Interviewer: What surface does this nanobody cover?

Designer: A patch of strands and flanking loops on a PASTA domain-containing protein from an unclassified Mycolicibacterium, mixing hydrophobic side chains, polar groups and exposed backbone.

Interviewer: The target sequence is: MKFCAPFAASVLMAGGLLFAGPATAAGDDATETWTMPDVTGKTLAQAQSAIAGLSDDVTFRTVSTDMTGYARPQLSAPSWTVCATAPRPGGTITAKTTVIFGVVRLHSEPC

The starting nanobody is: QVQLVESGGGLVQPGGSLRLSCVDSRSDFGLVVYNWYRQAPGKERELVAALLDDGSTFYADSVKGRFTISRDNAKNTVYLQMRDLKPEDTAVYYCNLFDVGLGRYSPWGQGTQVTVSS

The predicted pose of the binder on its target:
Amino acid sequence: MKFCAPFAASVLMAGGLLFAGPATAAGDDATETWTMPDVTGKTLAQAQSAIAGLSDDVTFRTVSTDMTGYARPQLSAPSWTVCATAPRPGGTITAKTTVIFGVVRLHSEPC
Amino acid sequence: QVQLVESGGGLVQPGGSLRLSCVDSRSDFGLVVYNWYRQAPGKERELVAALLDDGSTFYADSVKGRFTISRDNAKNTVYLQMRDLKPEDTAVYYCNLFDVGLGRYSPWGQGTQVTVSS
Repeated sequence: MKFCAPFAASVLMAGGLLFAGPATAAGDDATETWTMPDVTGKTLAQAQSAIAGLSDDVTFRTVSTDMTGYARPQLSAPSWTVCATAPRPGGTITAKTTVIFGVVRLHSEPC
Repeated sequence: QVQLVESGGGLVQPGGSLRLSCVDSRSDFGLVVYNWYRQAPGKERELVAALLDDGSTFYADSVKGRFTISRDNAKNTVYLQMRDLKPEDTAVYYCNLFDVGLGRYSPWGQGTQVTVSS
């Protein structure tokens, strides 16, 4: 007696069971994703490098913003601490995602 | 110099909602970051939310899930939709923008007062 497990639910063809061969890859042209690393507490320079290191092929857009009301441009990335990110750590990044760092001044300003 | 104009504040009970408006009369929508800040009595001004040109958003942890920043391009207006308001949200709210190309923040406006009290 052979165990026959009808695991039909695992037919992972893109969007359906329409196996016509080539339609799967083209249809999904899968949006490649990456996982947002936890860069909280790192310098802005380290955070930017961590994002750049996610892919050799994709250049991710990153933006930083001063979380304090002093509203200062980040002219020297090593001088800022990352306190918060969007996406949050563990969140999903695609090639179209803009990664946002909320920052304060390194050494002088707490998160 | 660009100065954004805030409105829509008021007195609301805890759990209530308000929508703040920030009018940007510029026609240049290049690389900018729109920001909402707030200043509670006796506290420093702090970032609440940011909106990028591509629709990406950032929120302070204290407001995440309750506040939504958005923009209506037809009206040149950025909104802060506030829900489930709490007494600690009481503050003067300010909008500004950061012009990425120029590396400058716009000057502060007068702000709009939000008061959350029973």

How should we read the results?

Designer: Structures and binding outcomes alike are a model's predictions, not measurements. Numbering runs sequentially along each chain, without an antibody scheme, and residues are the binder's unless I call them the target's. Each mutant is built on and compared with the incumbent, the best design so far.

Interviewer: What does L31F/Y105V do?

Designer: It ranks far lower than the start. Y105, in CDR3, hydrogen-bonds to the target's D66 backbone and lies against target A71, R72 and P73, while L31, in CDR1, grazes target R61. The mutant has no reliable pose, but valine lacks tyrosine's reach and hydroxyl, which may matter.

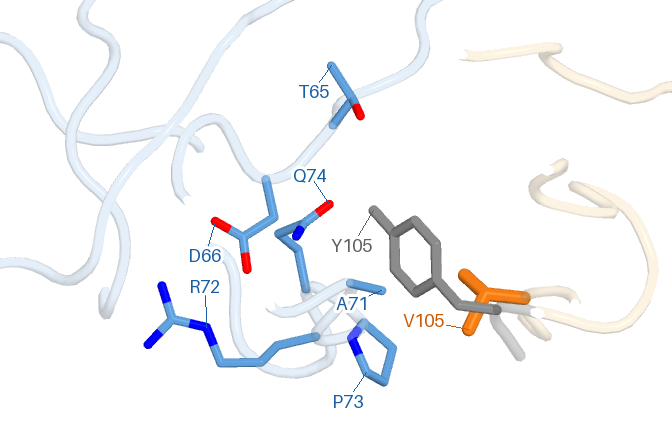
Y105V, with the old side chain gray, the new one orange, and target residues including D66 and P73 blue. Each close-up shows one of several predicted models, with close polar atoms joined by dashes; the description keeps to bonds found in a majority of the models.

Interviewer: And L31D/D53E/Y105F?

Designer: The predicted effect is negative. Phenylalanine keeps the ring's packing but cannot hydrogen-bond to target D66. In CDR2, E53 loses the salt bridge D53 makes with target R61, which D31 only brushes. Either loss could contribute.

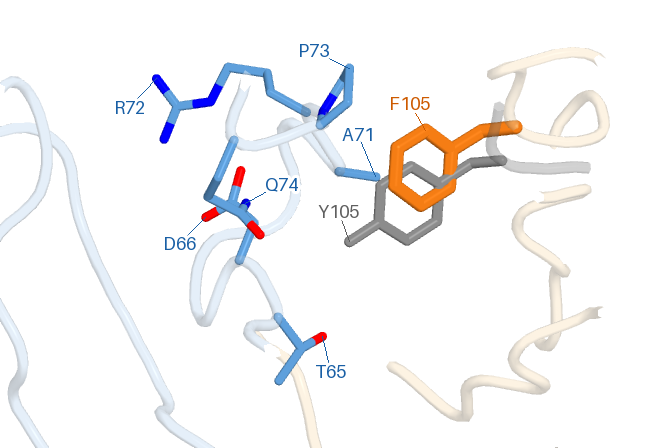
Y105F beside target D66, A71, R72 and P73.

Interviewer: How about S56I/Y105Q?

Designer: It underperforms heavily in silico and cannot be placed with confidence. S56, in CDR2, only skims target T98 and I100. Isoleucine might crowd that spot, and flexible glutamine may replace the tyrosine ring poorly.

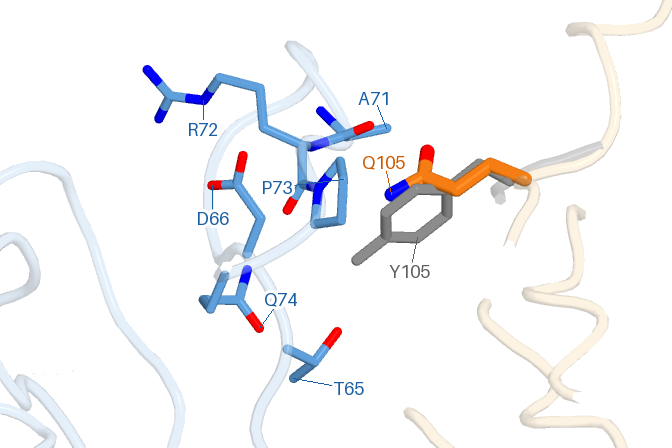
Y105Q laid onto the incumbent's pose, near target D66 and A71.

Interviewer: What happens with F58R/Y105F?

Designer: It is expected to hurt badly. F58, in CDR2, covers a largely nonpolar patch: target M67, A84, T85, A86, I100 and G102. No dependable pose emerges, but burying a charge there is probably costly, and the hydroxyl at 105 goes too.

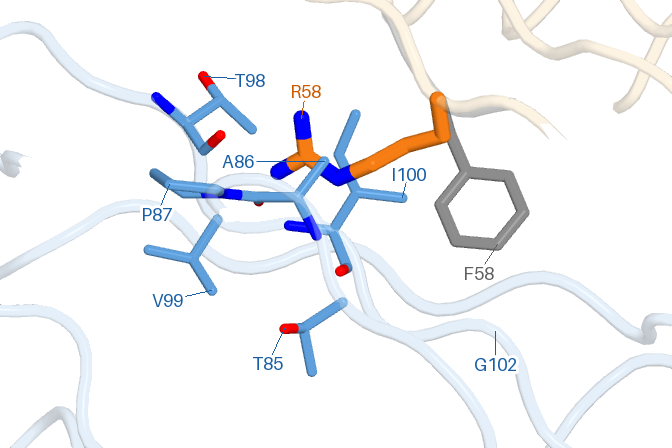
F58R laid onto the incumbent's pose, near target A86 and I100.

Interviewer: And S56R/F98Y/G103S?

Designer: That ranks far lower. In the incumbent's CDR3, F98 rests on target P73 and G103 just reaches it. All three replacements add bulk, so crowding is possible, but without a trustworthy pose the cause stays open.

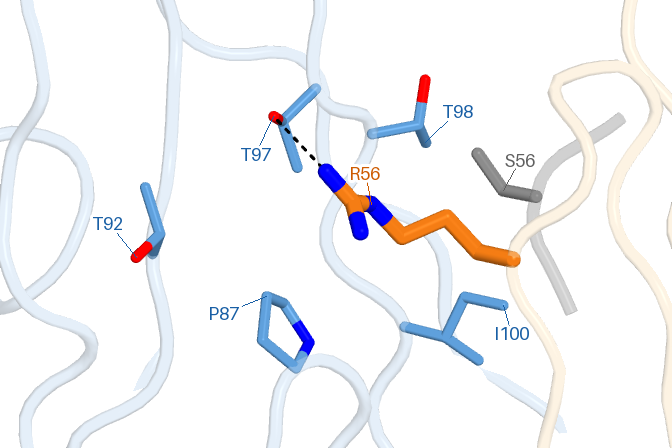
S56R near target P87, T98 and I100.

Interviewer: What about N96S/Y105E?

Designer: The predicted effect is strongly negative, and the placement is uncertain. N96 hardly meets target A71, so the likelier problem is trading the well-packed tyrosine for a carboxylate that prefers water.

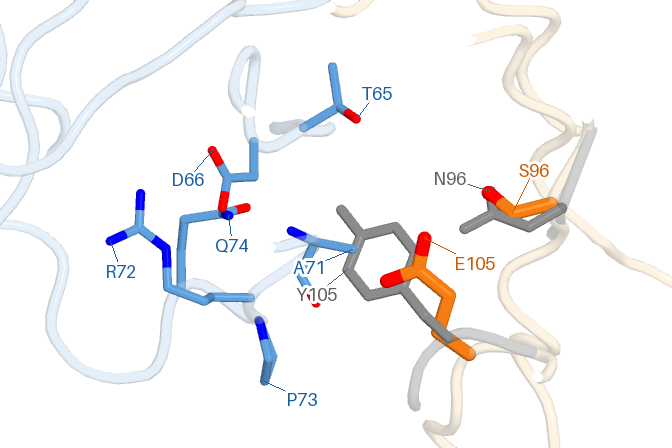
N96S/Y105E laid onto the incumbent's pose, near target D66 and A71.

Interviewer: How does F58L/F98K fare?

Designer: It ranks far higher and becomes the incumbent. L58 keeps target A84, T85, A86 and I100 while releasing target M67 and G102. K98 trades packing against target P73 for hydrogen bonds to target S64 and Q74, polar partners suited to its amine. Elsewhere, V33 meets target V63, N35 bonds to target T65 and S56 to the target's T98 backbone, though L52 and Y105 shed some packing. The interface seems to resettle, and neither change can take sole credit.

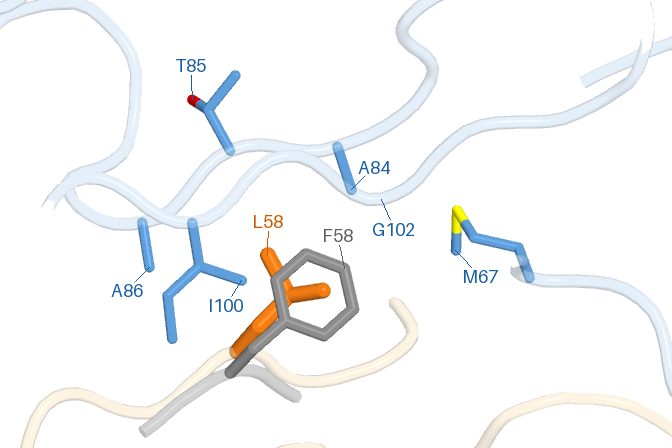
F58L beside target A84, T85, A86 and I100.

Interviewer: And L31F/L58H on that background?

Designer: It underperforms severely in silico, with no convincing pose. Polar histidine probably suits leucine's hydrophobic patch poorly, and phenylalanine may fit awkwardly where L31 now leans on target R61.

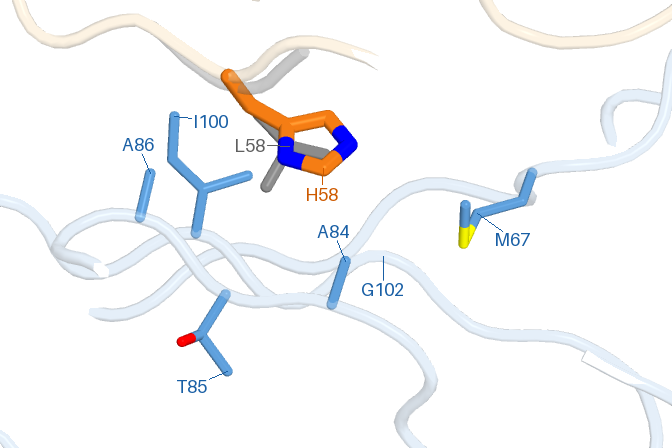
L58H beside target A84, A86 and I100.

Interviewer: What does L31E/V33I do?

Designer: It is expected to help, and both CDR1 changes carry forward. E31 turns simple packing against target R61 into a salt bridge, while I33 stays on target V63 with a larger hydrophobic group. Together they apparently outweigh losing the S56 backbone bond and V100's packing against target V63.

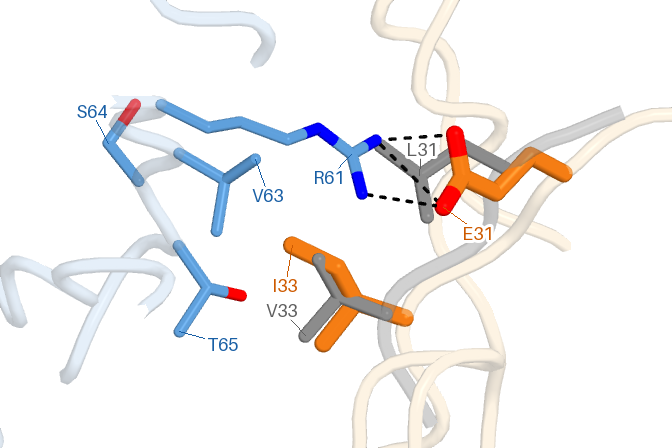
L31E/V33I beside target R61 and V63.

Interviewer: How about L58E/V100T/Y105H?

Designer: It ranks far lower and finds no reliable pose. Glutamate brings charge to the nonpolar patch, and histidine probably cannot reproduce Y105's hydrogen bonds, now to target T65, D66 and Q74. V100 makes only glancing contact in this incumbent.

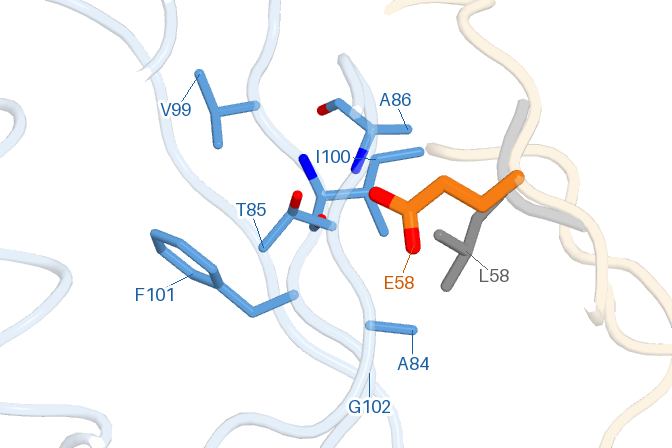
L58E laid onto the incumbent's pose, near target A84, A86 and I100.

Interviewer: And S56T/T57A/G103Q?

Designer: The predicted effect is about neutral, so the incumbent stays. Position 56 shifts from target I100 to target A86, A57 remains peripheral, and Q103 reaches target L75. Meanwhile L58 loses target A86 and Y105 its bond to target Q74, so gains and losses may cancel.

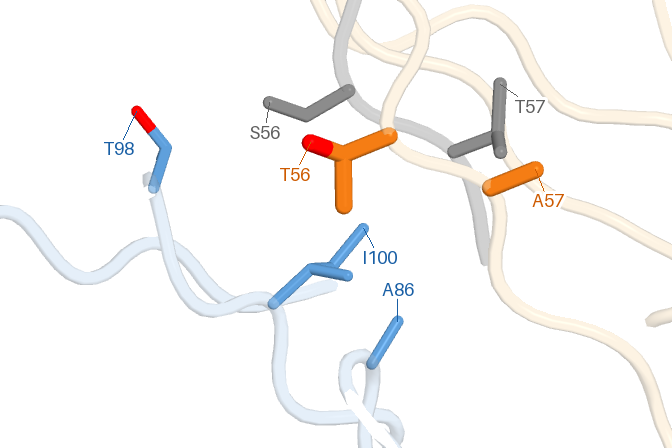
S56T/T57A near target A86, T98 and I100.

Interviewer: What happens with D54K/L58Y/R104F?

Designer: It is expected to hurt greatly. K54 gives up the aspartate's hydrogen bond to target T98. Of leucine's partners, Y58 keeps only target A84, suggesting a poor fit for the larger, hydroxyl-bearing ring. F104 gains packing against target P73, evidently too little to compensate.

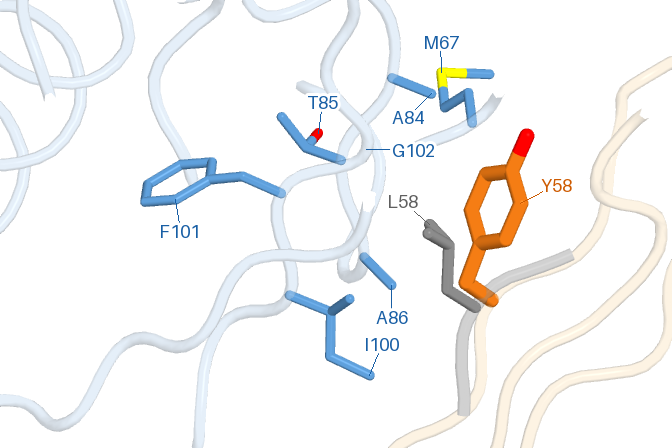
L58Y near target A84, A86 and I100.

Interviewer: And L58R/K98Y?

Designer: It ranks far lower, without a credible pose. Arginine presumably mismatches the hydrophobic patch, while tyrosine removes the amine that bonds to target S64 and Q74.

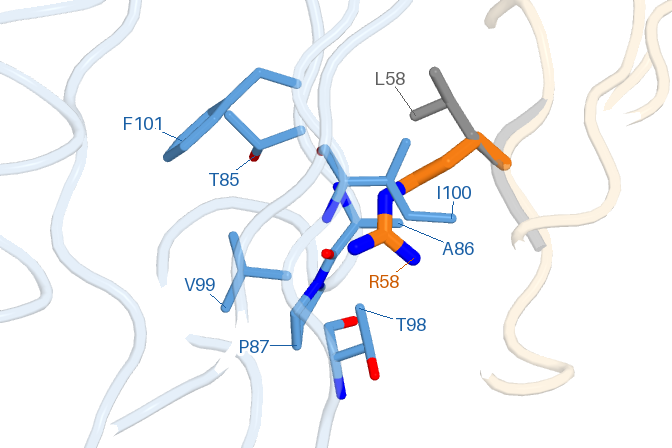
L58R laid onto the incumbent's pose, near target A86 and I100.

Interviewer: What about E31W/Y105K?

Designer: The predicted effect is strongly negative. W31 makes no lasting contact, although D53 takes over the salt bridge to target R61. K105 retains only packing against target A71, and K98 loses its hydrogen bonds too, perhaps because the lysines repel each other.

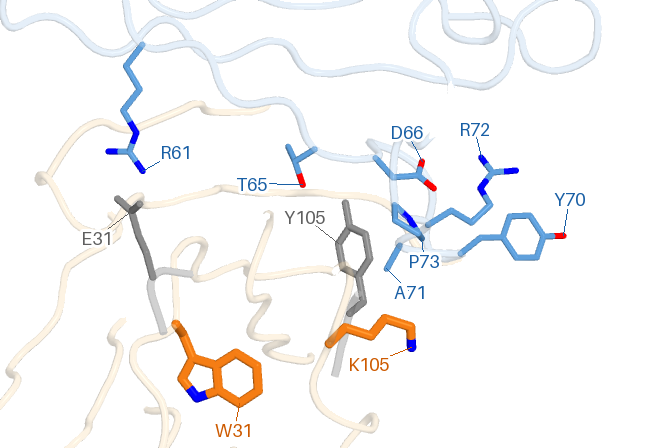
E31W/Y105K near target R61, D66 and A71.

Interviewer: How does L52V/S56T/T57A fare?

Designer: It outperforms the incumbent in silico and replaces it. The smaller V52 exchanges target V63 for target I100, keeping target T98. T56 lies against target A86 and I100, and both it and D54 gain bonds to the target's T98 backbone. A57 stays marginal. Since S56T/T57A is neutral alongside G103Q, valine may let CDR2 settle closer, though it is never tested alone.

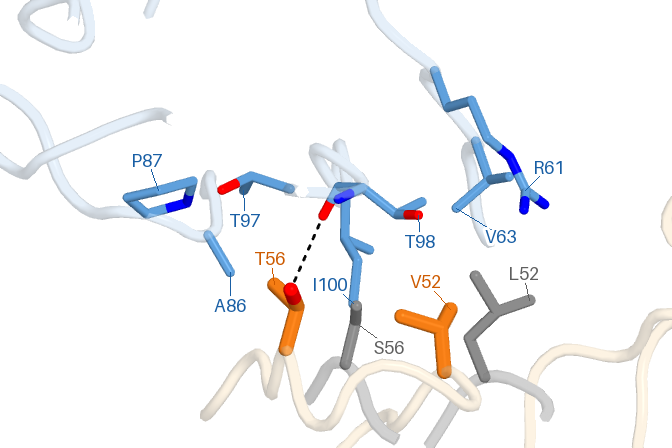
L52V/S56T beside target A86, T98 and I100.

Interviewer: And D54T/T56L?

Designer: It ranks about level and is not kept. Both positions lose their hydrogen bonds to target T98, while L56 rests on target A86 and P87. Hydrophobic contact may compensate, or those bonds may be worth little.

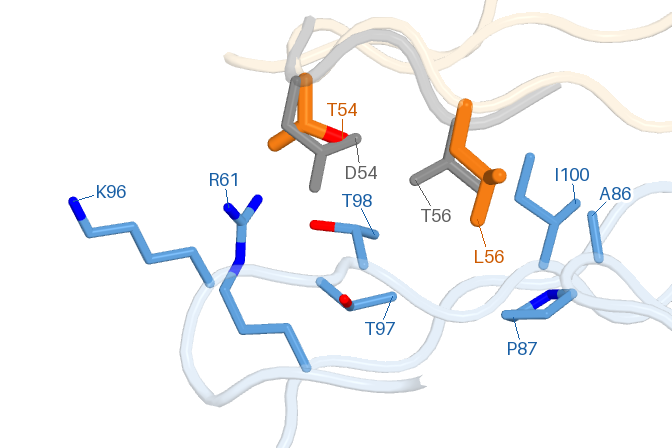
D54T/T56L near target A86, P87 and T98.

Interviewer: What does E31I/L58P do?

Designer: It underperforms by a wide margin in silico. I31 touches target R61 but cannot pair with its charge, a role D53 picks up. P58 loses target A84 and T85, and proline may also distort the binder's backbone.

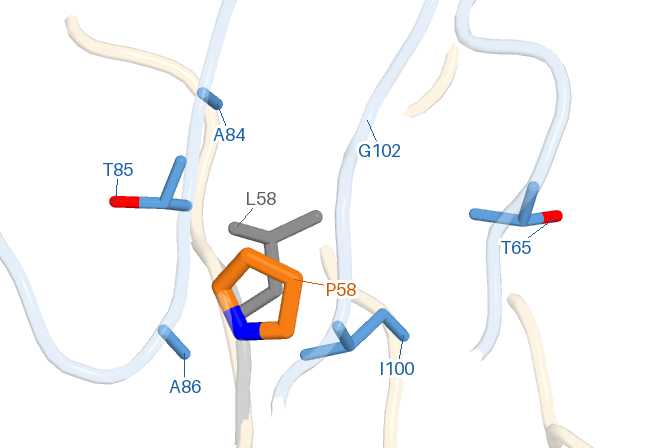
L58P near target A84, T85, A86 and I100.

Interviewer: How about A57I/Y105V?

Designer: It is expected to hurt. I57 stays on the fringe, whereas V105 loses all of tyrosine's hydrogen bonds and only grazes target A71 and P73, the likelier cause. V52 and D54 also give up some contact with target T98.

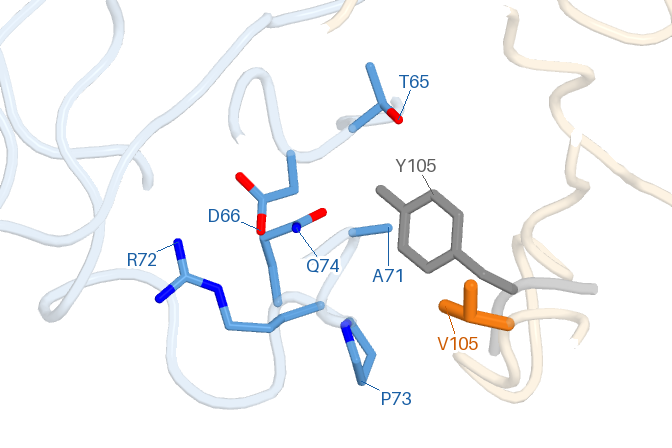
Y105V near target T65, D66, A71 and Q74.

Interviewer: Which design comes out on top?

Designer: The one carrying L31E/V33I/L52V/S56T/T57A/F58L/F98K, which ranks far higher than the start and has a confidently predicted interface.

Its sequence is: QVQLVESGGGLVQPGGSLRLSCVDSRSDFGEVIYNWYRQAPGKERELVAALVDDGTALYADSVKGRFTISRDNAKNTVYLQMRDLKPEDTAVYYCNLKDVGLGRYSPWGQGTQVTVSS

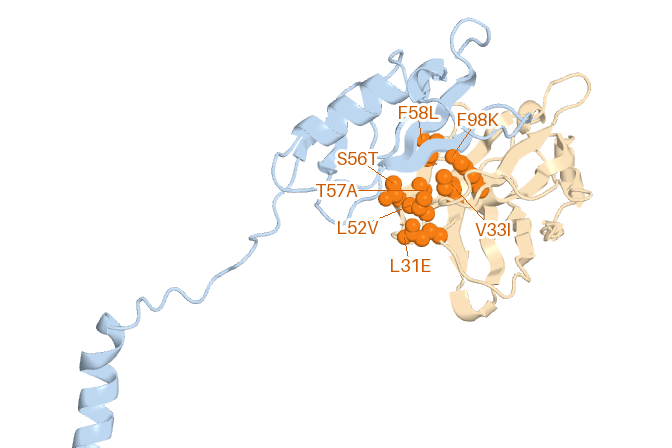
The final complex, with the target pale blue, the binder pale orange and side chains that differ from the start as orange spheres.

Interviewer: So what does this target want from a binder?

Designer: The predictions favor a medium-sized hydrophobic residue, leucine, at 58, over target A84, T85, A86 and I100. They favor tyrosine at 105, packing against target A71 and R72 while bonding to target T65, D66 and Q74. Lysine at 98 supplies a donor for target S64 and Q74, and glutamate at 31 pairs with target R61.

Around these, branched side chains suit 33, 52 and 56, covering target V63, T98 and I100, with some latitude at 54 and 56. Framework residues Y37, R45, L47 and W108 hold the target's D66 to A71 stretch, though none is varied.

Because the changes come in groups, these preferences are inferences. The predictions argue against charged residues, histidine, tyrosine or proline at 58, against replacing Y105, and against bulky hydrophobic residues in place of E31.